# Editing a minibinder against a cupin barrel protein

The site on this target, a Cupin 2 conserved barrel domain protein from Methylococcaceae, is mostly loop. A binder must cover its proline and phenylalanine rings while accommodating the polar backbone groups between them. The starting design is a 64-residue minibinder that approaches with two helices and an N-terminal loop.

Target sequence: MNNNCYLKYAGMFGLPLAMLTLGISTATAQTQGKFDRKLLLEQQIELPSNSVHAKTIKVTIPAGFKTPDHTHDGPGPRYVVKGKLKVIEGDKTGVYSAGDVFWESGDVMSVENVGKGTAELIIFELAQPKQPEKK

Starting binder: QLDPDAMLREASRRAQEALDAGDPSAREFLEFLKSISESEEYGGPNAKKYYEEFKKKFEEKEKQ

Co-folded model of the target and the binder:
Amino acid sequence: MNNNCYLKYAGMFGLPLAMLTLGISTATAQTQGKFDRKLLLEQQIELPSNSVHAKTIKVTIPAGFKTPDHTHDGPGPRYVVKGKLKVIEGDKTGVYSAGDVFWESGDVMSVENVGKGTAELIIFELAQPKQPEKK
Amino acid sequence: QLDPDAMLREASRRAQEALDAGDPSAREFLEFLKSISESEEYGGPNAKKYYEEFKKKFEEKEKQ
């Protein structure tokens, strides 16, 4: 009953080392240093008005901190710079890590840093103007 | 909109939890409360009060 030998051959000598090396080499080496364009988020929306107050805000969130429930002045994409964030908006829940982009619609939401270190988030808000433009 | 008082209360609650647990994140919360107190948008006497109250507790614990 040495069919264990064939499994060891298939797993150990002929396939695993070559497959391991090939998999590692193709995944990491080919993506490093290349020019690359990736679509992170695509969202069709109606703007809140013909003129918007656009803001870009950087937020830092301590490990384990969960914001109170709140709303933002306008919708827009949010980019996770570092850390791991659990986002609840309405009845939707998402978990996002560094490099992820998620959409926020302006519903009641909270953000929790479920990672071990400080998290950083960039918020792009497309809000109604606080003072309408006077032409 | 984020209620500044709700933010301060939750931040202070979590800061105290971390301090009581001996969690190294307590220092991170100290700096967080400091940054809120210095914020143009969220700062002011109330935010500074939360920061100073926790700072006192933090420093007292470190002397033990």
């Amino acid at each position: 009953m040495n069919n264990n030998c064939y499994l060891k051959y298939a797993g150990m000598f002929g396939l695993p080392l070559a497959m391991l090396t090939l998999g590692i080499s193709t995944a990491t080496a080919q993506t490093q240093g290349k020019f690359d364009r990736k679509l992170l988020l695509e969202q069709q929306i109606e703007l809140p008005s013909n003129s918007v107050h656009a803001k870009t805000i950087k937020v830092t969130i301590p490990a384990g901190f969960k914001t109170p429930d709140h709303t933002h002045d306008g919708p827009g994409p949010r980019y996770v710079v570092k850390g791991k964030l659990k986002v609840i908006e309405g009845d939707k829940t998402g978990v996002y890590s560094a490099g992820d982009v998620f959409w926020e619609s302006g519903d009641v939401m909270s953000v929790e840093n479920v990672g071990k270190g400080t998290a950083e988030l960039i918020i792009f808000e497309l809000a109604q103007p606080k003072q309408p433009e006077k032409k | 909109q984020l209620d500044p008082d709700a933010m301060l209360r939750e931040a202070s609650r979590r800061a105290q939890e971390a301090l009581d647990a001996g969690d190294p994140s307590a220092r991170e919360f100290l700096e967080f409360l400091k940054s809120i107190s210095e914020s143009e948008e969220y700062g002011g006497p109330n935010a500074k009060k939360y920061y100073e109250e926790f700072k006192k507790k933090f420093e007292e614990k470190e002397k033990q």

All structures and binding changes here are computed, not measured in the laboratory. Each variant is compared with the parent sequence, the best design up to that point. Edited positions always belong to the binder.

## 1. F29Y and F32K

The binding prediction for F29Y with F32K is a large loss. Both parent phenylalanines lie against target P62 and F65, whereas the variant cannot be placed reliably. A charged lysine probably suits these rings poorly, although the paired edits cannot be separated.

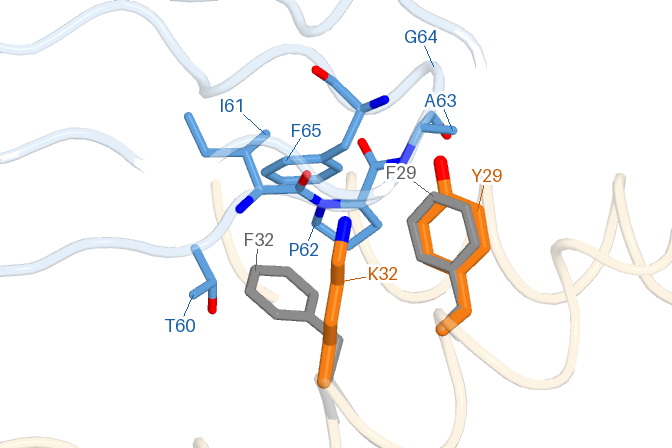
F29Y and F32K overlaid on the parent pose near target P62 and F65, with old side chains gray, new ones orange and target residues blue. In every panel, a dashed line is a polar contact in that particular model; the discussion ignores those that don't recur across predictions.

## 2. M7E and F29L

For the M7E/F29L variant, the interface is predicted to bind much worse. M7 and F29 both touch target F65 in the parent, and no dependable binding geometry remains. Adding charge and removing a ring could each disrupt this nonpolar cluster.

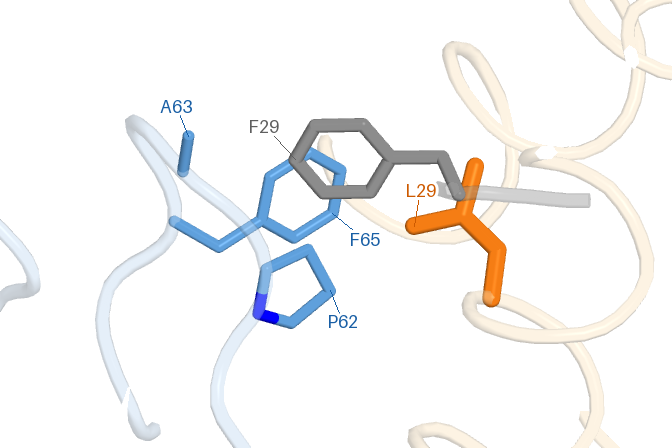
F29L beside target P62, A63 and F65.

## 3. Q1A and L2I

Under Q1A and L2I, modelled binding is better, and both edits are carried forward. A1 keeps the backbone-to-backbone hydrogen bond with target T71, though another bond to that residue disappears. I2 retains the leucine's contacts with target P68 and H70 and adds T67, suggesting that its branched shape fits this loop well.

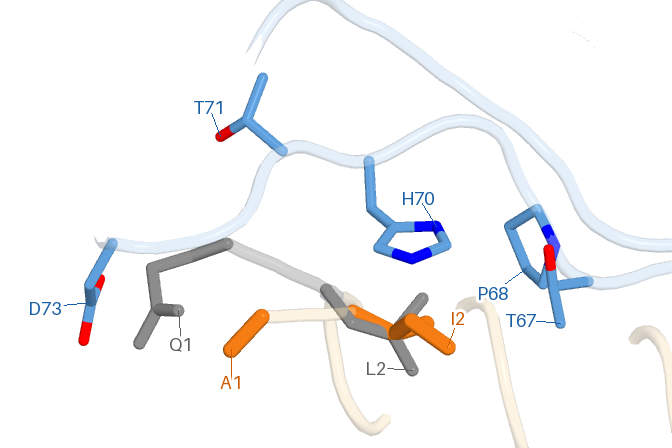
Q1A and L2I near target T67, P68, H70 and T71.

## 4. I2Y and M7W

The expectation is that I2Y with M7W greatly weakens binding. I2 rests against target T67, P68 and H70, and M7 against F65. With aromatics at both positions the placement is uncertain, possibly because of crowding.

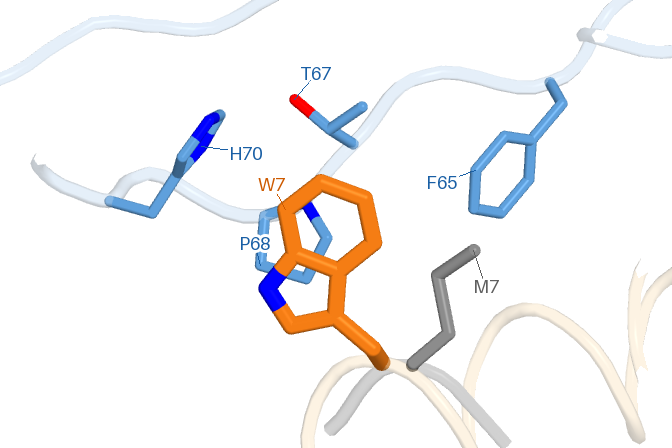
M7W near target F65, T67, P68 and H70.

## 5. E28Y and F29M

The result for E28Y with F29M is that predicted binding deteriorates sharply. E28 hydrogen-bonds to target T118 and the A63 backbone, while F29 covers P62 and F65. The variant has no well-defined complex, which may reflect added bulk at 28 or the missing ring at 29.

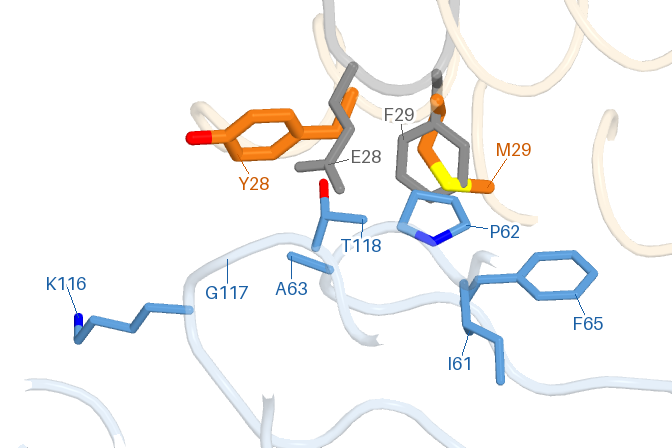
E28Y and F29M near target P62, A63, F65 and T118.

## 6. E28D and F29Y

The binding prediction for E28D with F29Y is a large gain, and this variant becomes the parent sequence. The shorter D28 gives up the glutamate's hydrogen bonds and only grazes target P62 and T118. Y29 keeps the ring contacts with target P62 and F65, adds A63, and hydrogen-bonds to the backbone of A63 and F65.

Tyrosine plausibly meets both needs of this loop, and aspartate may leave it room, but neither edit is tested alone. Since variant 1 also contains Y29, F32K now seems the likelier cause of that loss.

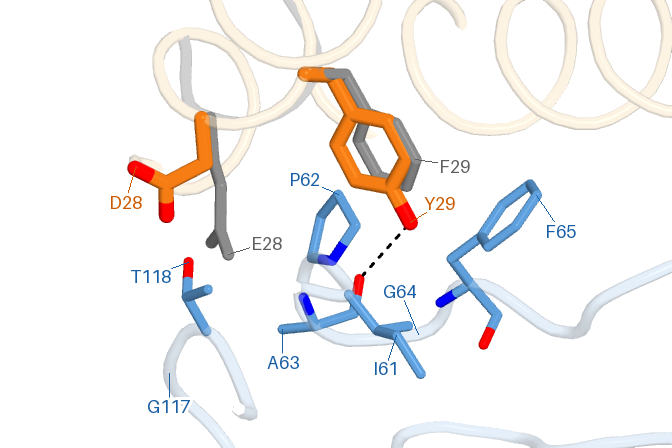
E28D and F29Y near target P62, A63, F65 and T118.

## 7. I2L and R14F

For the I2L/R14F variant, the interface is predicted to bind worse. L2 loses the contact with target T67. F14 touches target G64, F65 and K66 but cannot make the arginine's hydrogen bond to the G64 backbone. Elsewhere, A1 gains a hydrogen bond to target T71 and E10 reaches P68, so the added contacts apparently do not offset the losses.

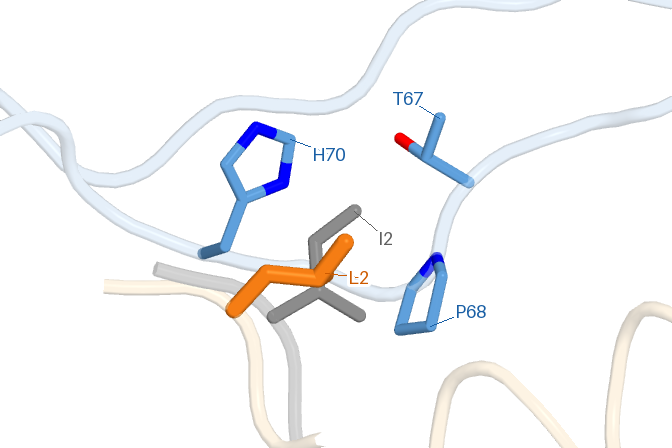
I2L beside target T67, P68 and H70.

## 8. Y29K and F32L

Under Y29K and F32L, modelled binding is much worse, with no trustworthy arrangement of the chains. The edits remove both rings facing target P62 and F65, along with the tyrosine hydroxyl. Flexible lysine and smaller leucine probably cannot reproduce that surface.

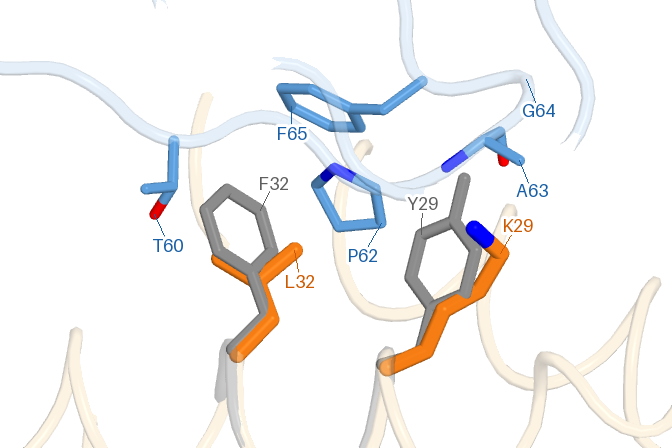
Y29K and F32L overlaid on the parent pose near target P62, A63 and F65.

## 9. R14K and A18V

The expectation is that R14K with A18V strengthens binding, and both edits enter the parent sequence. K14 stays against target G64 without the arginine's hydrogen bond, so that bond appears dispensable. Neither alanine nor valine at 18 makes a persistent target contact. The binder shifts on the target, and the contacts do not explain the gain.

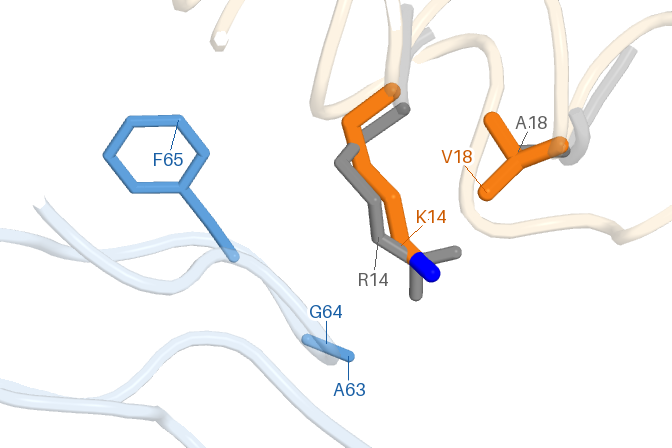
R14K and A18V, shown with target A63, G64 and F65.

## 10. I2Q and D28F

The result for I2Q with D28F is that predicted binding deteriorates markedly, leaving the binder's position unresolved. Glutamine puts a polar group where I2 meets target T67, P68 and H70. Phenylalanine may be too large where D28 only brushes target P62 and T118.

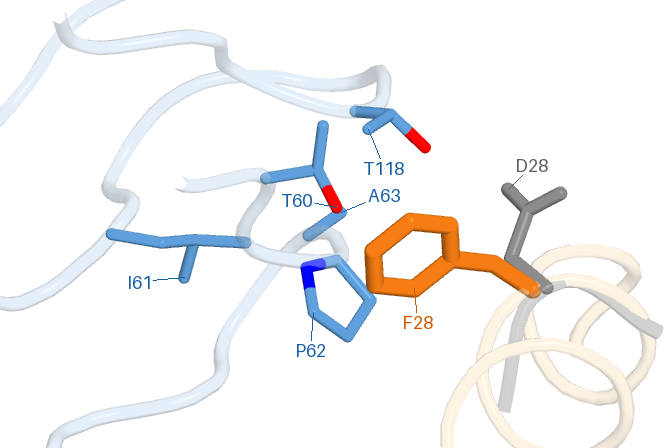
D28F overlaid on the parent pose near target P62 and T118.

## 11. E10L and A11P

The binding prediction for E10L with A11P is a large loss. Both parent residues contact target F65 from the first helix, and the variant has no reliable fit. Proline lacks the amide hydrogen that a helix needs, making it the more obvious suspect.

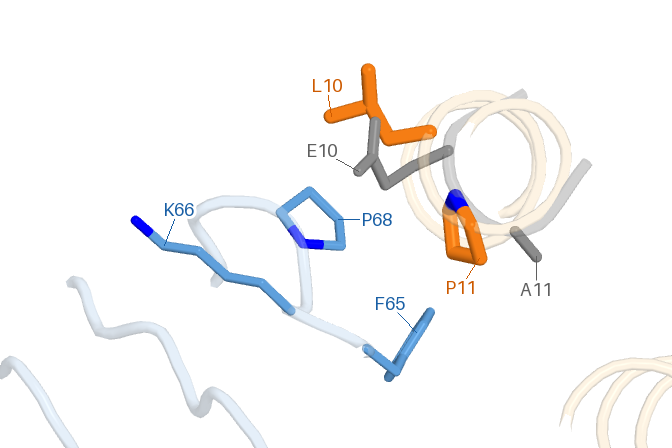
E10L and A11P near target F65, K66 and P68.

## 12. Y29V and F32K

For the Y29V/F32K variant, the interface is predicted to bind far worse and cannot be defined with confidence. The aromatic pair over target P62 and F65 is again removed. Valine offers no hydroxyl to the target backbone, and lysine probably brings unwanted charge to the rings.

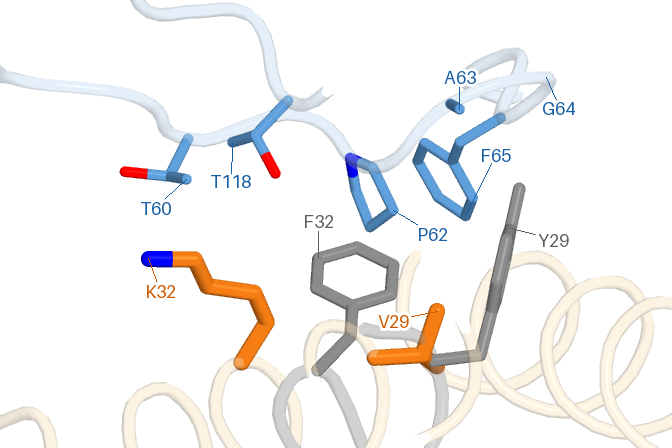
Y29V and F32K near target P62, A63 and F65.

## 13. A6I and D28W

Under A6I and D28W, modelled binding is much worse, and the docking is uncertain. A6 sits against target P68, while D28 lies at the edge of P62 and T118. Both replacements are larger and may hold the helices away from the loop.

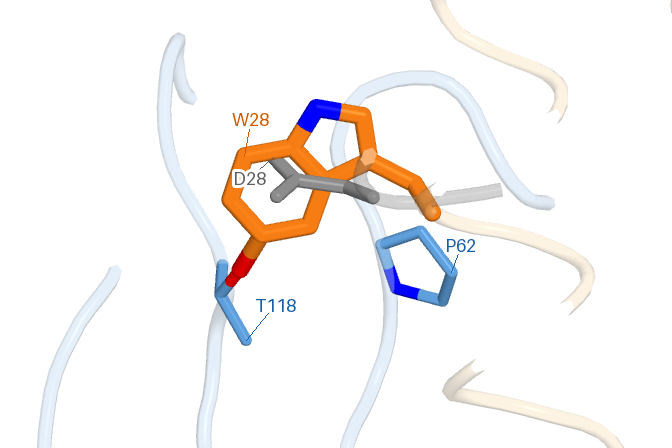
D28W beside target P62 and T118.

## 14. A11Y and Y29L

The expectation is that A11Y with Y29L severely weakens binding. No credible complex emerges. Tyrosine may crowd target F65 where A11 fits, while leucine lacks the ring and hydroxyl with which Y29 engages the target loop.

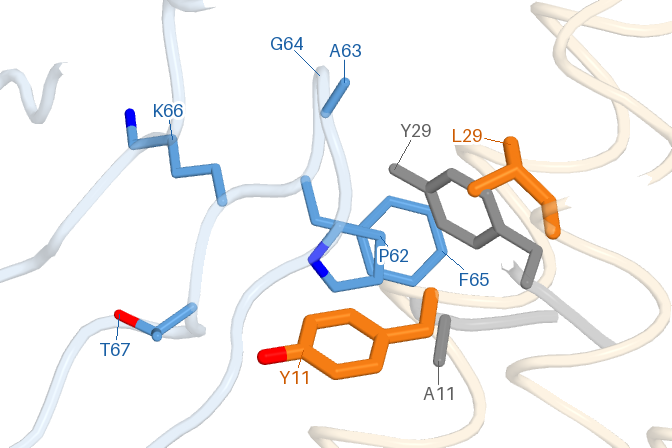
A11Y and Y29L near target P62, A63 and F65.

## 15. A11E and K14Q

The result for A11E with K14Q is that predicted binding deteriorates steeply, without a settled orientation. Glutamate introduces size and charge where A11 touches target F65, and glutamine removes the positive charge beside G64. Either could be responsible.

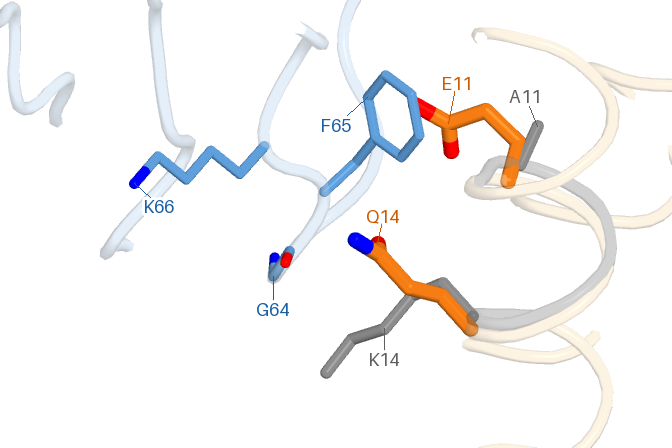
A11E and K14Q overlaid on the parent pose near target G64, F65 and K66.

## 16. M7A and K14R

The binding prediction for M7A with K14R is a large loss, with no dependable placement. Arginine beside target G64 is tolerated in earlier parents, so suspicion falls on alanine, which is probably too short to replace the methionine against target F65.

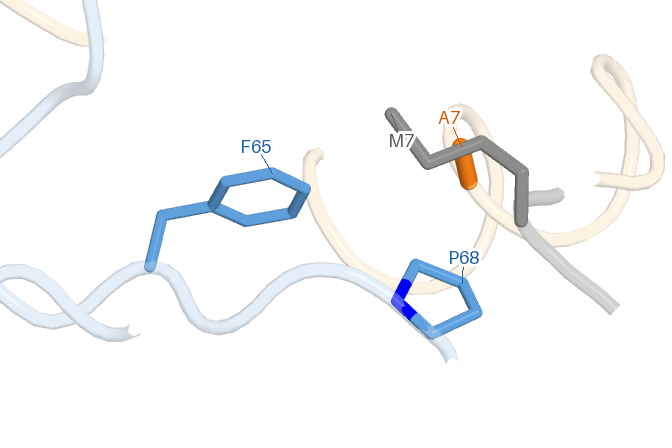
M7A near target F65 and P68.

## Final design

The best design is variant 9, which carries Q1A, L2I, R14K, A18V, E28D and F29Y. It has a confidently modelled interface and is predicted to bind far better than the starting design.

Final binder: AIDPDAMLREASRKAQEVLDAGDPSARDYLEFLKSISESEEYGGPNAKKYYEEFKKKFEEKEKQ

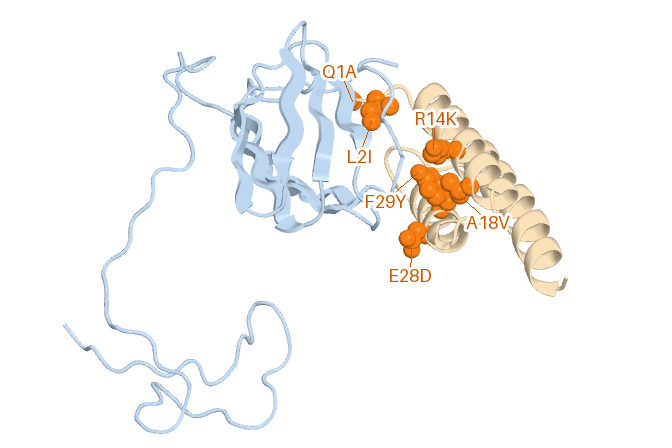
The final complex, with the target pale blue, the binder pale orange and side chains that differ from the start as orange spheres.

## What the target wants

The predictions favor an aromatic pair over target P62 and F65: tyrosine at binder position 29, which also hydrogen-bonds to the target backbone, and phenylalanine at 32. Binder M7, E10 and a small A11 complete the surface around target F65, with positively charged K14 beside G64. Further along the loop, the favored arrangement has A6 against target P68, branched I2 against T67, P68 and H70, and the backbone of residue 1 bonded to T71. Position 28 appears to suit a short acidic side chain.

Because the edits come in pairs, these preferences are inferences. The predictions argue against losing the rings at 29 or 32, placing aromatics at 28, enlarging A6 or A11, shortening M7, putting proline in the first helix, and adding charge at 7, 11 or 32.